Side-chain recognition between an antibody Fv and ribosomal protein uL29

The binder covered a largely helical surface of the bacterial large ribosomal subunit protein uL29. One helix presented acidic side chains, a glycine and a hydrophobic patch, with basic residues farther along, and the C-terminal end of the protein lay beside it. All structures and outcomes described here came from computational prediction, and none was confirmed by experiment.

Target: MVVSKVKLSEMRERTIDELGEQVIALRKKLLELRLNKSLHKLENTAEIASAKNEIAQLKTVMREKQLQK

Starting Fv: VH: QVQLVQSGAEVKKPGSSVKVSCKASGGTFSSYLISWVRQAPGQGLEWMGGIIPILGFANYAQKFQGRVTITADESTSTAYMELSSLRSEDTAVYYCARRPLKLLVPLRERAEDGEIWGQGTTVTVSS VL: QSALTQPASVSASPGQSITISCTGTSSDIGAYHYVSWYQQHPGKAPKLLIFDNSVRPSGVSHRFSGSKSGNTASLTISGLQAEDEADYYCSSWLSSDDKVFGTGTKVTVL

Binder residues carry the prefix H: or L: for the heavy or light chain, while target residues have none. Numbering runs sequentially along each chain rather than by an antibody scheme. Each round altered the incumbent, the best design up to that point, and was judged against it.

Round 1. Consider H:I52V, which was predicted to worsen binding greatly. In CDR-H2, the isoleucine had rested against G20, and with valine no reliable bound arrangement emerged. Glycine leaves a hollow on a helix surface, which the shorter side chain probably could not fill.

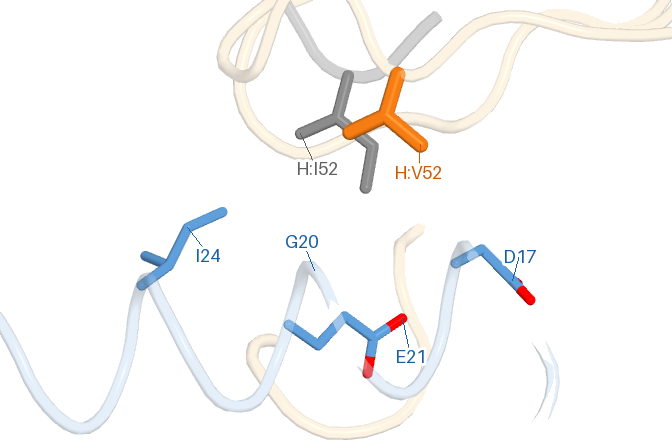
H:I52V beside D17, G20, E21 and I24, with the old side chain in gray, the new one in orange and target residues in blue. In every panel, a dashed line is a polar contact in that particular model; only those that persist from model to model count as bonds in the text.

Round 2. The change H:F57V roughly matched the incumbent in predicted binding. The CDR-H2 phenylalanine had lain across I16, M62 and Q66. Valine kept only M62, while H:Q65 came into contact with K69. The full reach of the ring seemed dispensable, but the incumbent was retained.

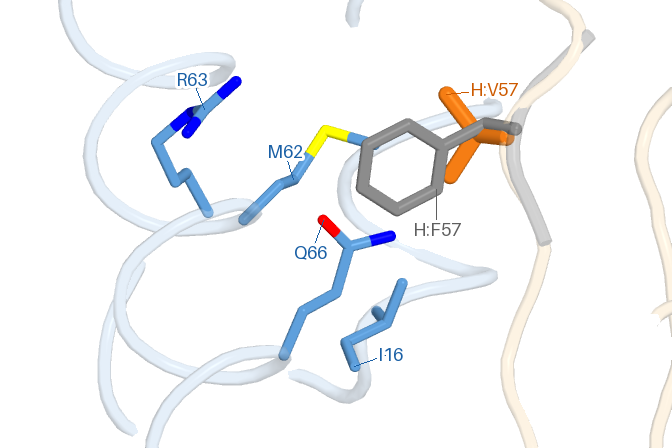
H:F57V with target residues I16, M62, R63 and Q66.

Round 3. With H:K102R/L:D97Y/L:D98Y in place, the binder was expected to bind less well. H:K102 in CDR-H3 had hydrogen-bonded to E21 through its backbone. In CDR-L3, L:D97 and L:D98 had formed salt bridges with K65 and K69, respectively. The variant could not be placed with confidence. Removing both carboxylates was a plausible cause, though the changes were not separated.

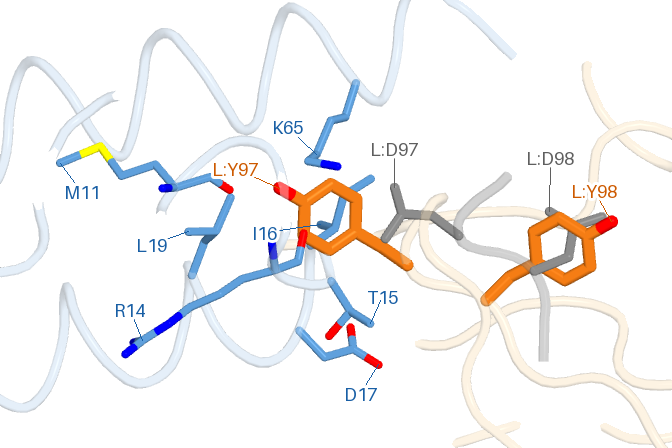
L:D97Y/L:D98Y laid onto the earlier design's pose, near T15, I16, D17 and K65.

Round 4. Given L:D97W, the variant was expected to fall short of the incumbent. Besides pairing with K65, the aspartate had nestled against T15 and I16, hydrogen-bonded to the I16 backbone and engaged K69 through its own backbone. Tryptophan yielded no dependable model of the complex. A bulky, neutral ring presumably suited this site poorly compared with a compact, charged hydrogen-bond acceptor.

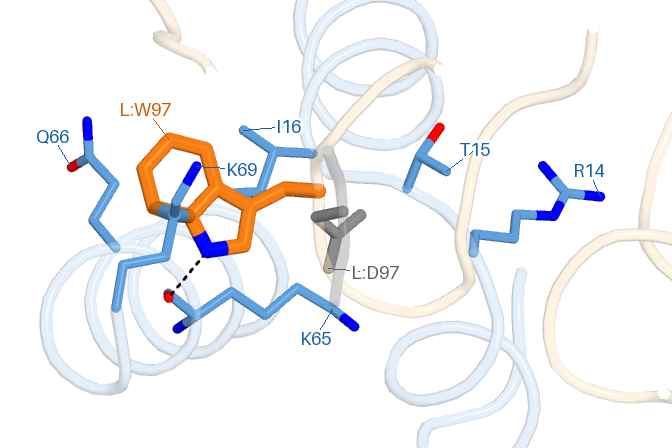
L:D97W with target residues T15, I16, K65, Q66 and K69.

Round 5. The H:N59P variant was predicted to be less able to bind. This CDR-H2 asparagine had touched I16 and hydrogen-bonded to K69, whereas the variant's placement was uncertain. Proline lacks a polar side chain and may also have strained the neighbors H:A58 and H:Y60, whose backbones had bonded to Q66 and K69.

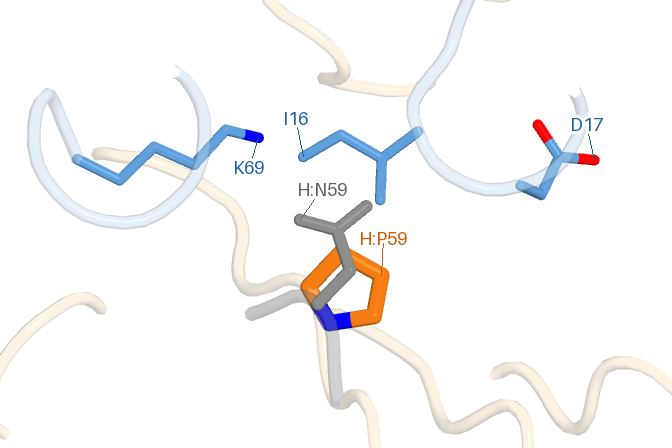
H:N59P with target residues I16, D17 and K69.

Round 6. After L:D98P, the modelled interface was less stable. The aspartate's salt bridge to K69 was no longer possible, and no convincing complex was obtained. The missing charge offered one explanation, and proline's constraint on CDR-L3 another.

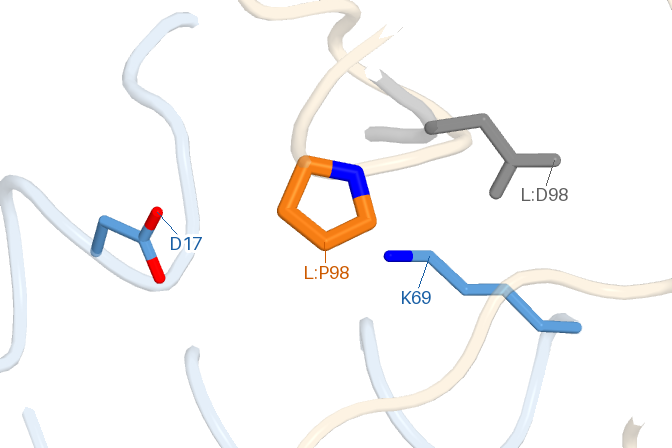
L:D98P with target residues D17 and K69.

Round 7. Consider H:F57A/H:L101V/H:L104Y, which was predicted to weaken binding sharply. H:F57 had covered I16, M62 and Q66, while in CDR-H3, H:L101 had met E21 and H:L104 had met I24 and A25. The variant found no reliable position on the target. Trimming two side chains while enlarging another may have spoiled the fit, but no single change could be blamed.

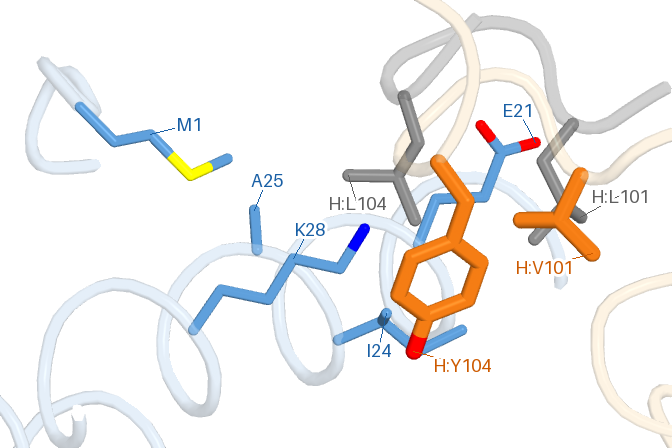
H:L104Y/H:L101V laid onto the earlier design's pose, near M1, E21, I24, A25 and K28.

Round 8. The change H:I52F far outperformed the incumbent in predicted binding and was carried forward. Where isoleucine had reached only G20, phenylalanine spread over D17, G20, E21 and I24. CDR-H3 gained contacts too: H:L101 with I24, H:L103 with A25 and H:L104 with K28. The flat ring apparently filled the space above the glycine and helped seat the neighboring loop along the helix.

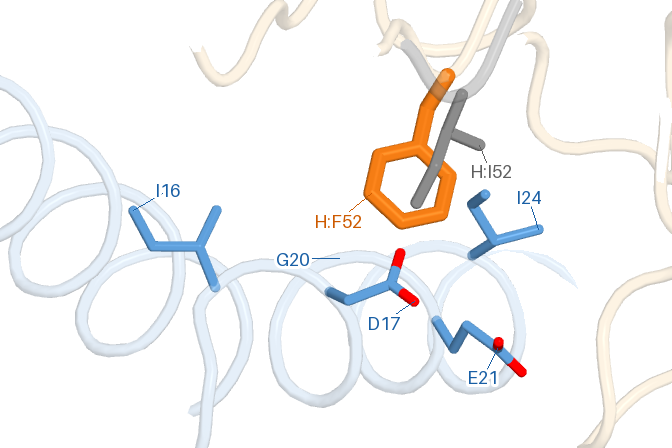
H:I52F with target residues I16, D17, G20, E21 and I24.

Round 9. With H:S31N in place, the binder was expected to bind about as well as before. The CDR-H1 serine had only grazed K28, whereas asparagine hydrogen-bonded to it. Such a bond to a flexible lysine may do little more than replace one with water. The change was not kept.

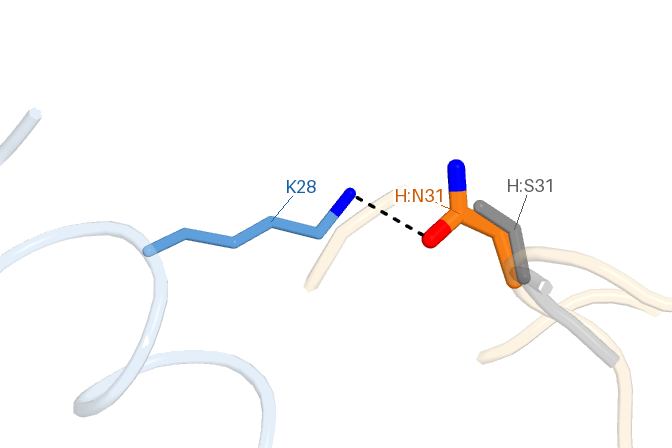
H:S31N with target residue K28.

Round 10. Given L:S96Q, the variant was expected to be about equal to the incumbent, which remained in place. Serine and glutamine alike made only glancing contact with K69 from CDR-L3, so the longer side chain evidently added little.

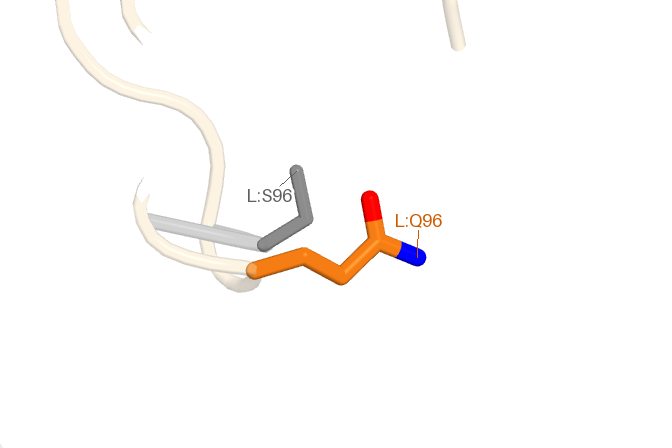
L:S96Q, with no target residue close enough to be drawn.

Round 11. The H:L101P/H:K102L/L:D98V variant was predicted to be much less able to bind. Proline kept the contact with E21 but lost I24, and valine gave up the K69 salt bridge. H:L102 preserved the backbone bond to E21 and also leaned against that residue. H:L103 moved from A25 to E18, and H:L104 left K28. Both the shifted CDR-H3 and the lost charge may have contributed.

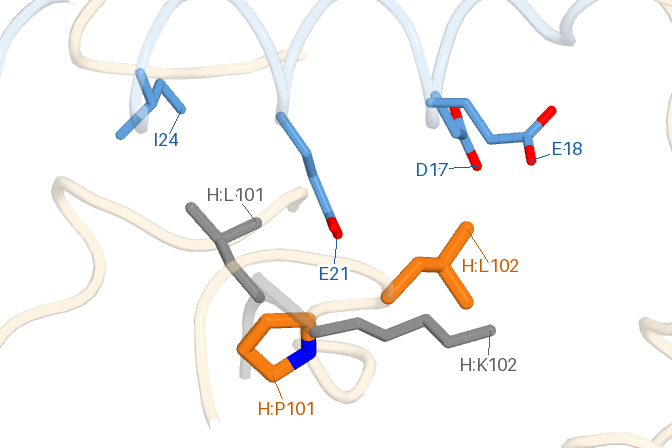
H:L101P/H:K102L with target residues D17, E18, E21 and I24.

Round 12. After H:I54E, the modelled interface was more stable, and this variant became the incumbent. The CDR-H2 isoleucine had touched I24, with a backbone hydrogen bond to R27. Glutamate kept the I24 contact and, although that bond was no longer seen, formed a salt bridge with K28. Its aliphatic stem seemed to suit the hydrophobic patch, and its charged tip the basic residues beyond.

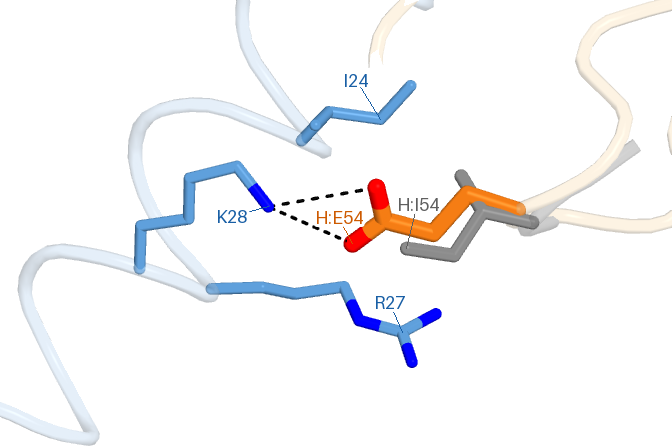
H:I54E with target residues I24, R27 and K28.

Round 13. Consider H:F52V, which was predicted to impair binding severely. The ring had covered D17, G20, E21 and I24, and valine again gave no trustworthy complex, even with H:E54 present. The order of phenylalanine over isoleucine over valine suggested that this site rewarded broad coverage of the glycine.

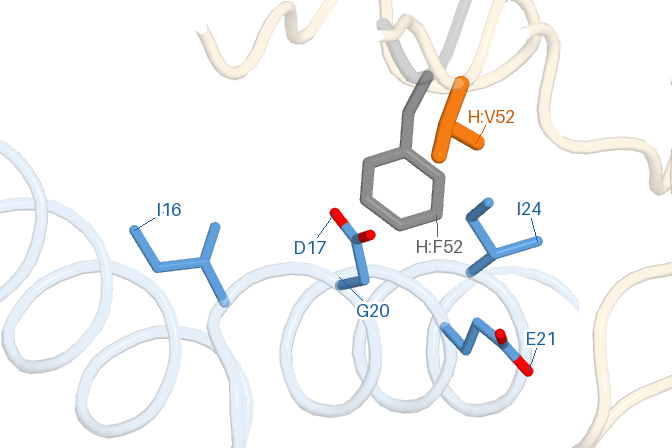
H:F52V with target residues I16, D17, G20, E21 and I24.

Round 14. The set H:L101V/H:V105L/L:A31R stood about level with the incumbent in predicted binding and was not adopted. H:V101 maintained the leucine's contacts with E21 and I24. Position H:105 in CDR-H3 and position L:31 in CDR-L1 had no lasting contact before or after. New contacts of H:K102 with E21 and H:L104 with M1 brought no evident benefit. Valine thus appeared tolerable at H:101 in this setting.

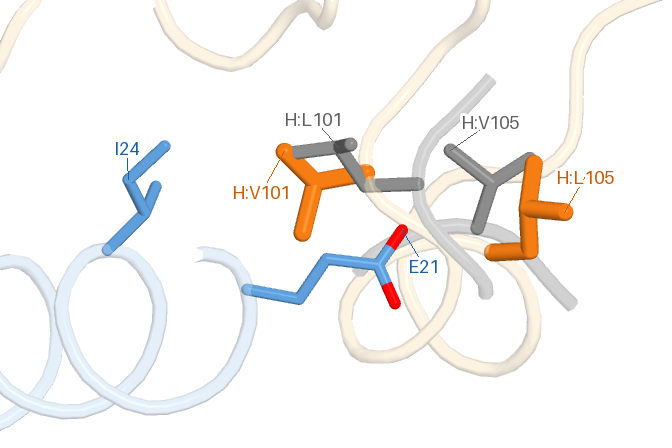
H:L101V/H:V105L with target residues E21 and I24.

Round 15. With H:S31N/H:E54D/H:E112K in place, expected binding was essentially unchanged, and the incumbent stayed. Aspartate still touched I24, but had a backbone bond to R27 instead of the K28 salt bridge. H:N31 hydrogen-bonded to K28, perhaps compensating for the shorter acid. Position H:112 in CDR-H3 held no steady contact with either charge.

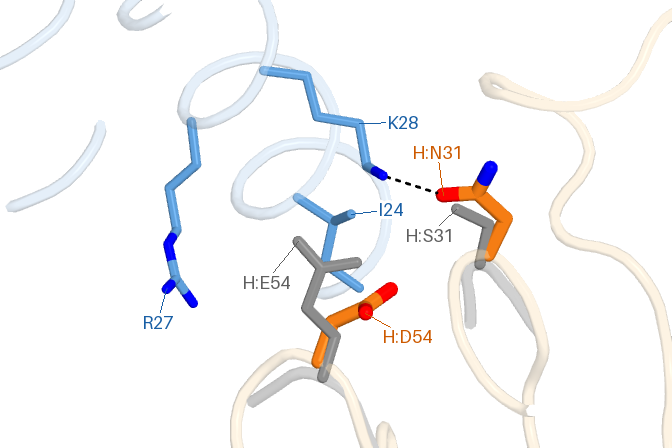
H:E54D/H:S31N with target residues I24, R27 and K28.

Round 16. Given H:L33Y/H:A111K/L:A31R, the variant was expected to surpass the incumbent, and all three changes were carried forward. In CDR-H1, tyrosine merely brushed D17, as leucine had by this stage. Neither H:111 in CDR-H3 nor L:31 engaged the target steadily, before or after. These contacts did not explain the gain, and no single change could be credited.

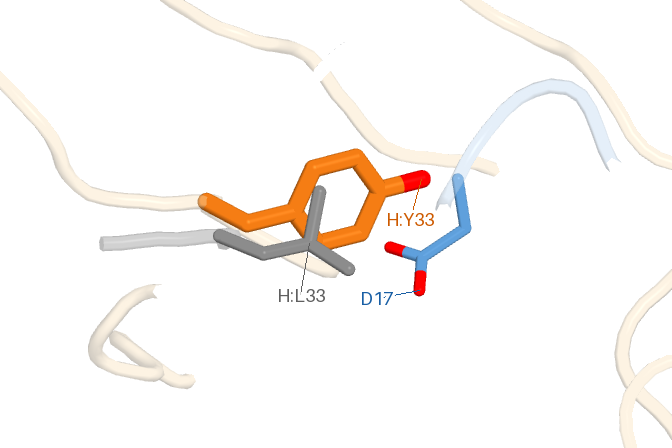
H:L33Y with target residue D17.

Round 17. The H:E54R variant was predicted to be far less able to bind. In the current incumbent, glutamate lay against I24 and R27 and formed salt bridges with both R27 and K28. Arginine retained only I24, and a hydrogen bond from H:S31 to K28 also disappeared. Repulsion between like charges was the likely cause, since neutral and acidic residues had both been accommodated here.

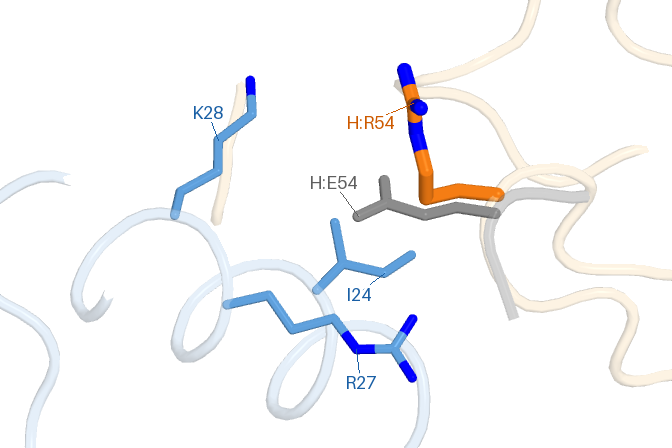
H:E54R with target residues I24, R27 and K28.

Round 18. After H:Y33W, the modelled interface was about as stable as before, and tyrosine was retained. Both rings only skimmed D17, so the larger one apparently found no useful additional surface.

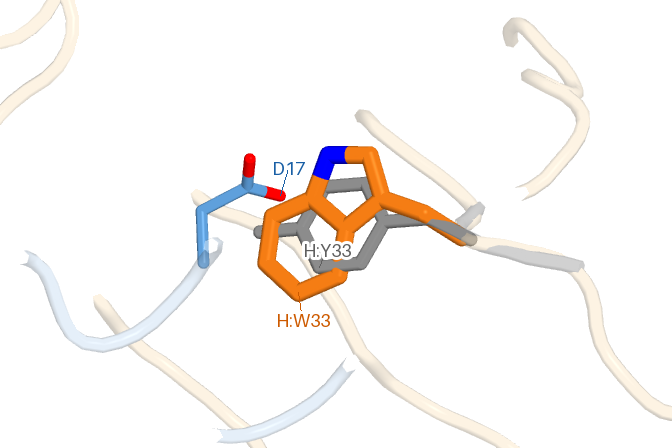
H:Y33W with target residue D17.

The best design overall was that of round 16, which differed from the start by H:L33Y/H:I52F/H:I54E/H:A111K/L:A31R. Its interface was modelled with confidence, and its predicted binding was far better than that of the starting Fv.

Final Fv: VH: QVQLVQSGAEVKKPGSSVKVSCKASGGTFSSYYISWVRQAPGQGLEWMGGIFPELGFANYAQKFQGRVTITADESTSTAYMELSSLRSEDTAVYYCARRPLKLLVPLRERKEDGEIWGQGTTVTVSS VL: QSALTQPASVSASPGQSITISCTGTSSDIGRYHYVSWYQQHPGKAPKLLIFDNSVRPSGVSHRFSGSKSGNTASLTISGLQAEDEADYYCSSWLSSDDKVFGTGTKVTVL

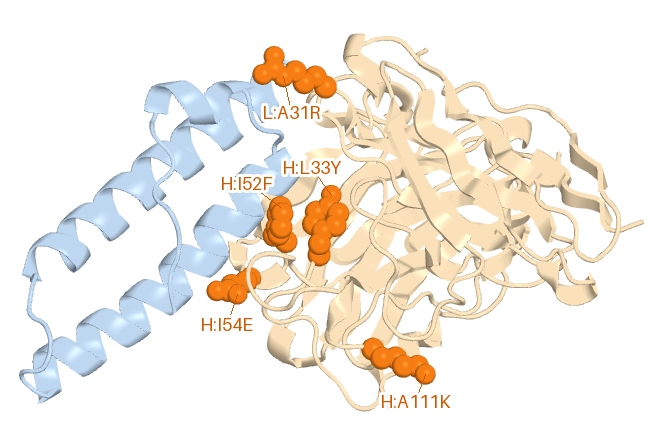
The whole final complex, with the target in pale blue, the binder in pale orange and side chains that differ from the start as orange spheres.

The predictions favored, above all, a broad aromatic side chain at H:52, lying over G20 between D17, E21 and I24. At H:54 they favored glutamate, able to cross I24 and meet R27 and K28. Near the target's C-terminus, they favored keeping the aspartates L:D97 and L:D98, facing K65 and K69, and the polar H:N59.

Around these positions, the leucines H:L55, H:L101, H:L103 and H:L104 lined the helix in the final model. H:R99 paired with D17 and E21, and the backbones of H:K102 and H:L103 bonded to E21, although these supporting residues were not tested singly. H:57 accepted either phenylalanine or valine against M62, and the peripheral changes tried alone at H:31, H:33 and L:96 made little difference. The predictions disfavored valine over G20, a positive charge opposite R27 and K28, a bulky ring at L:97, and proline at H:59 or L:98.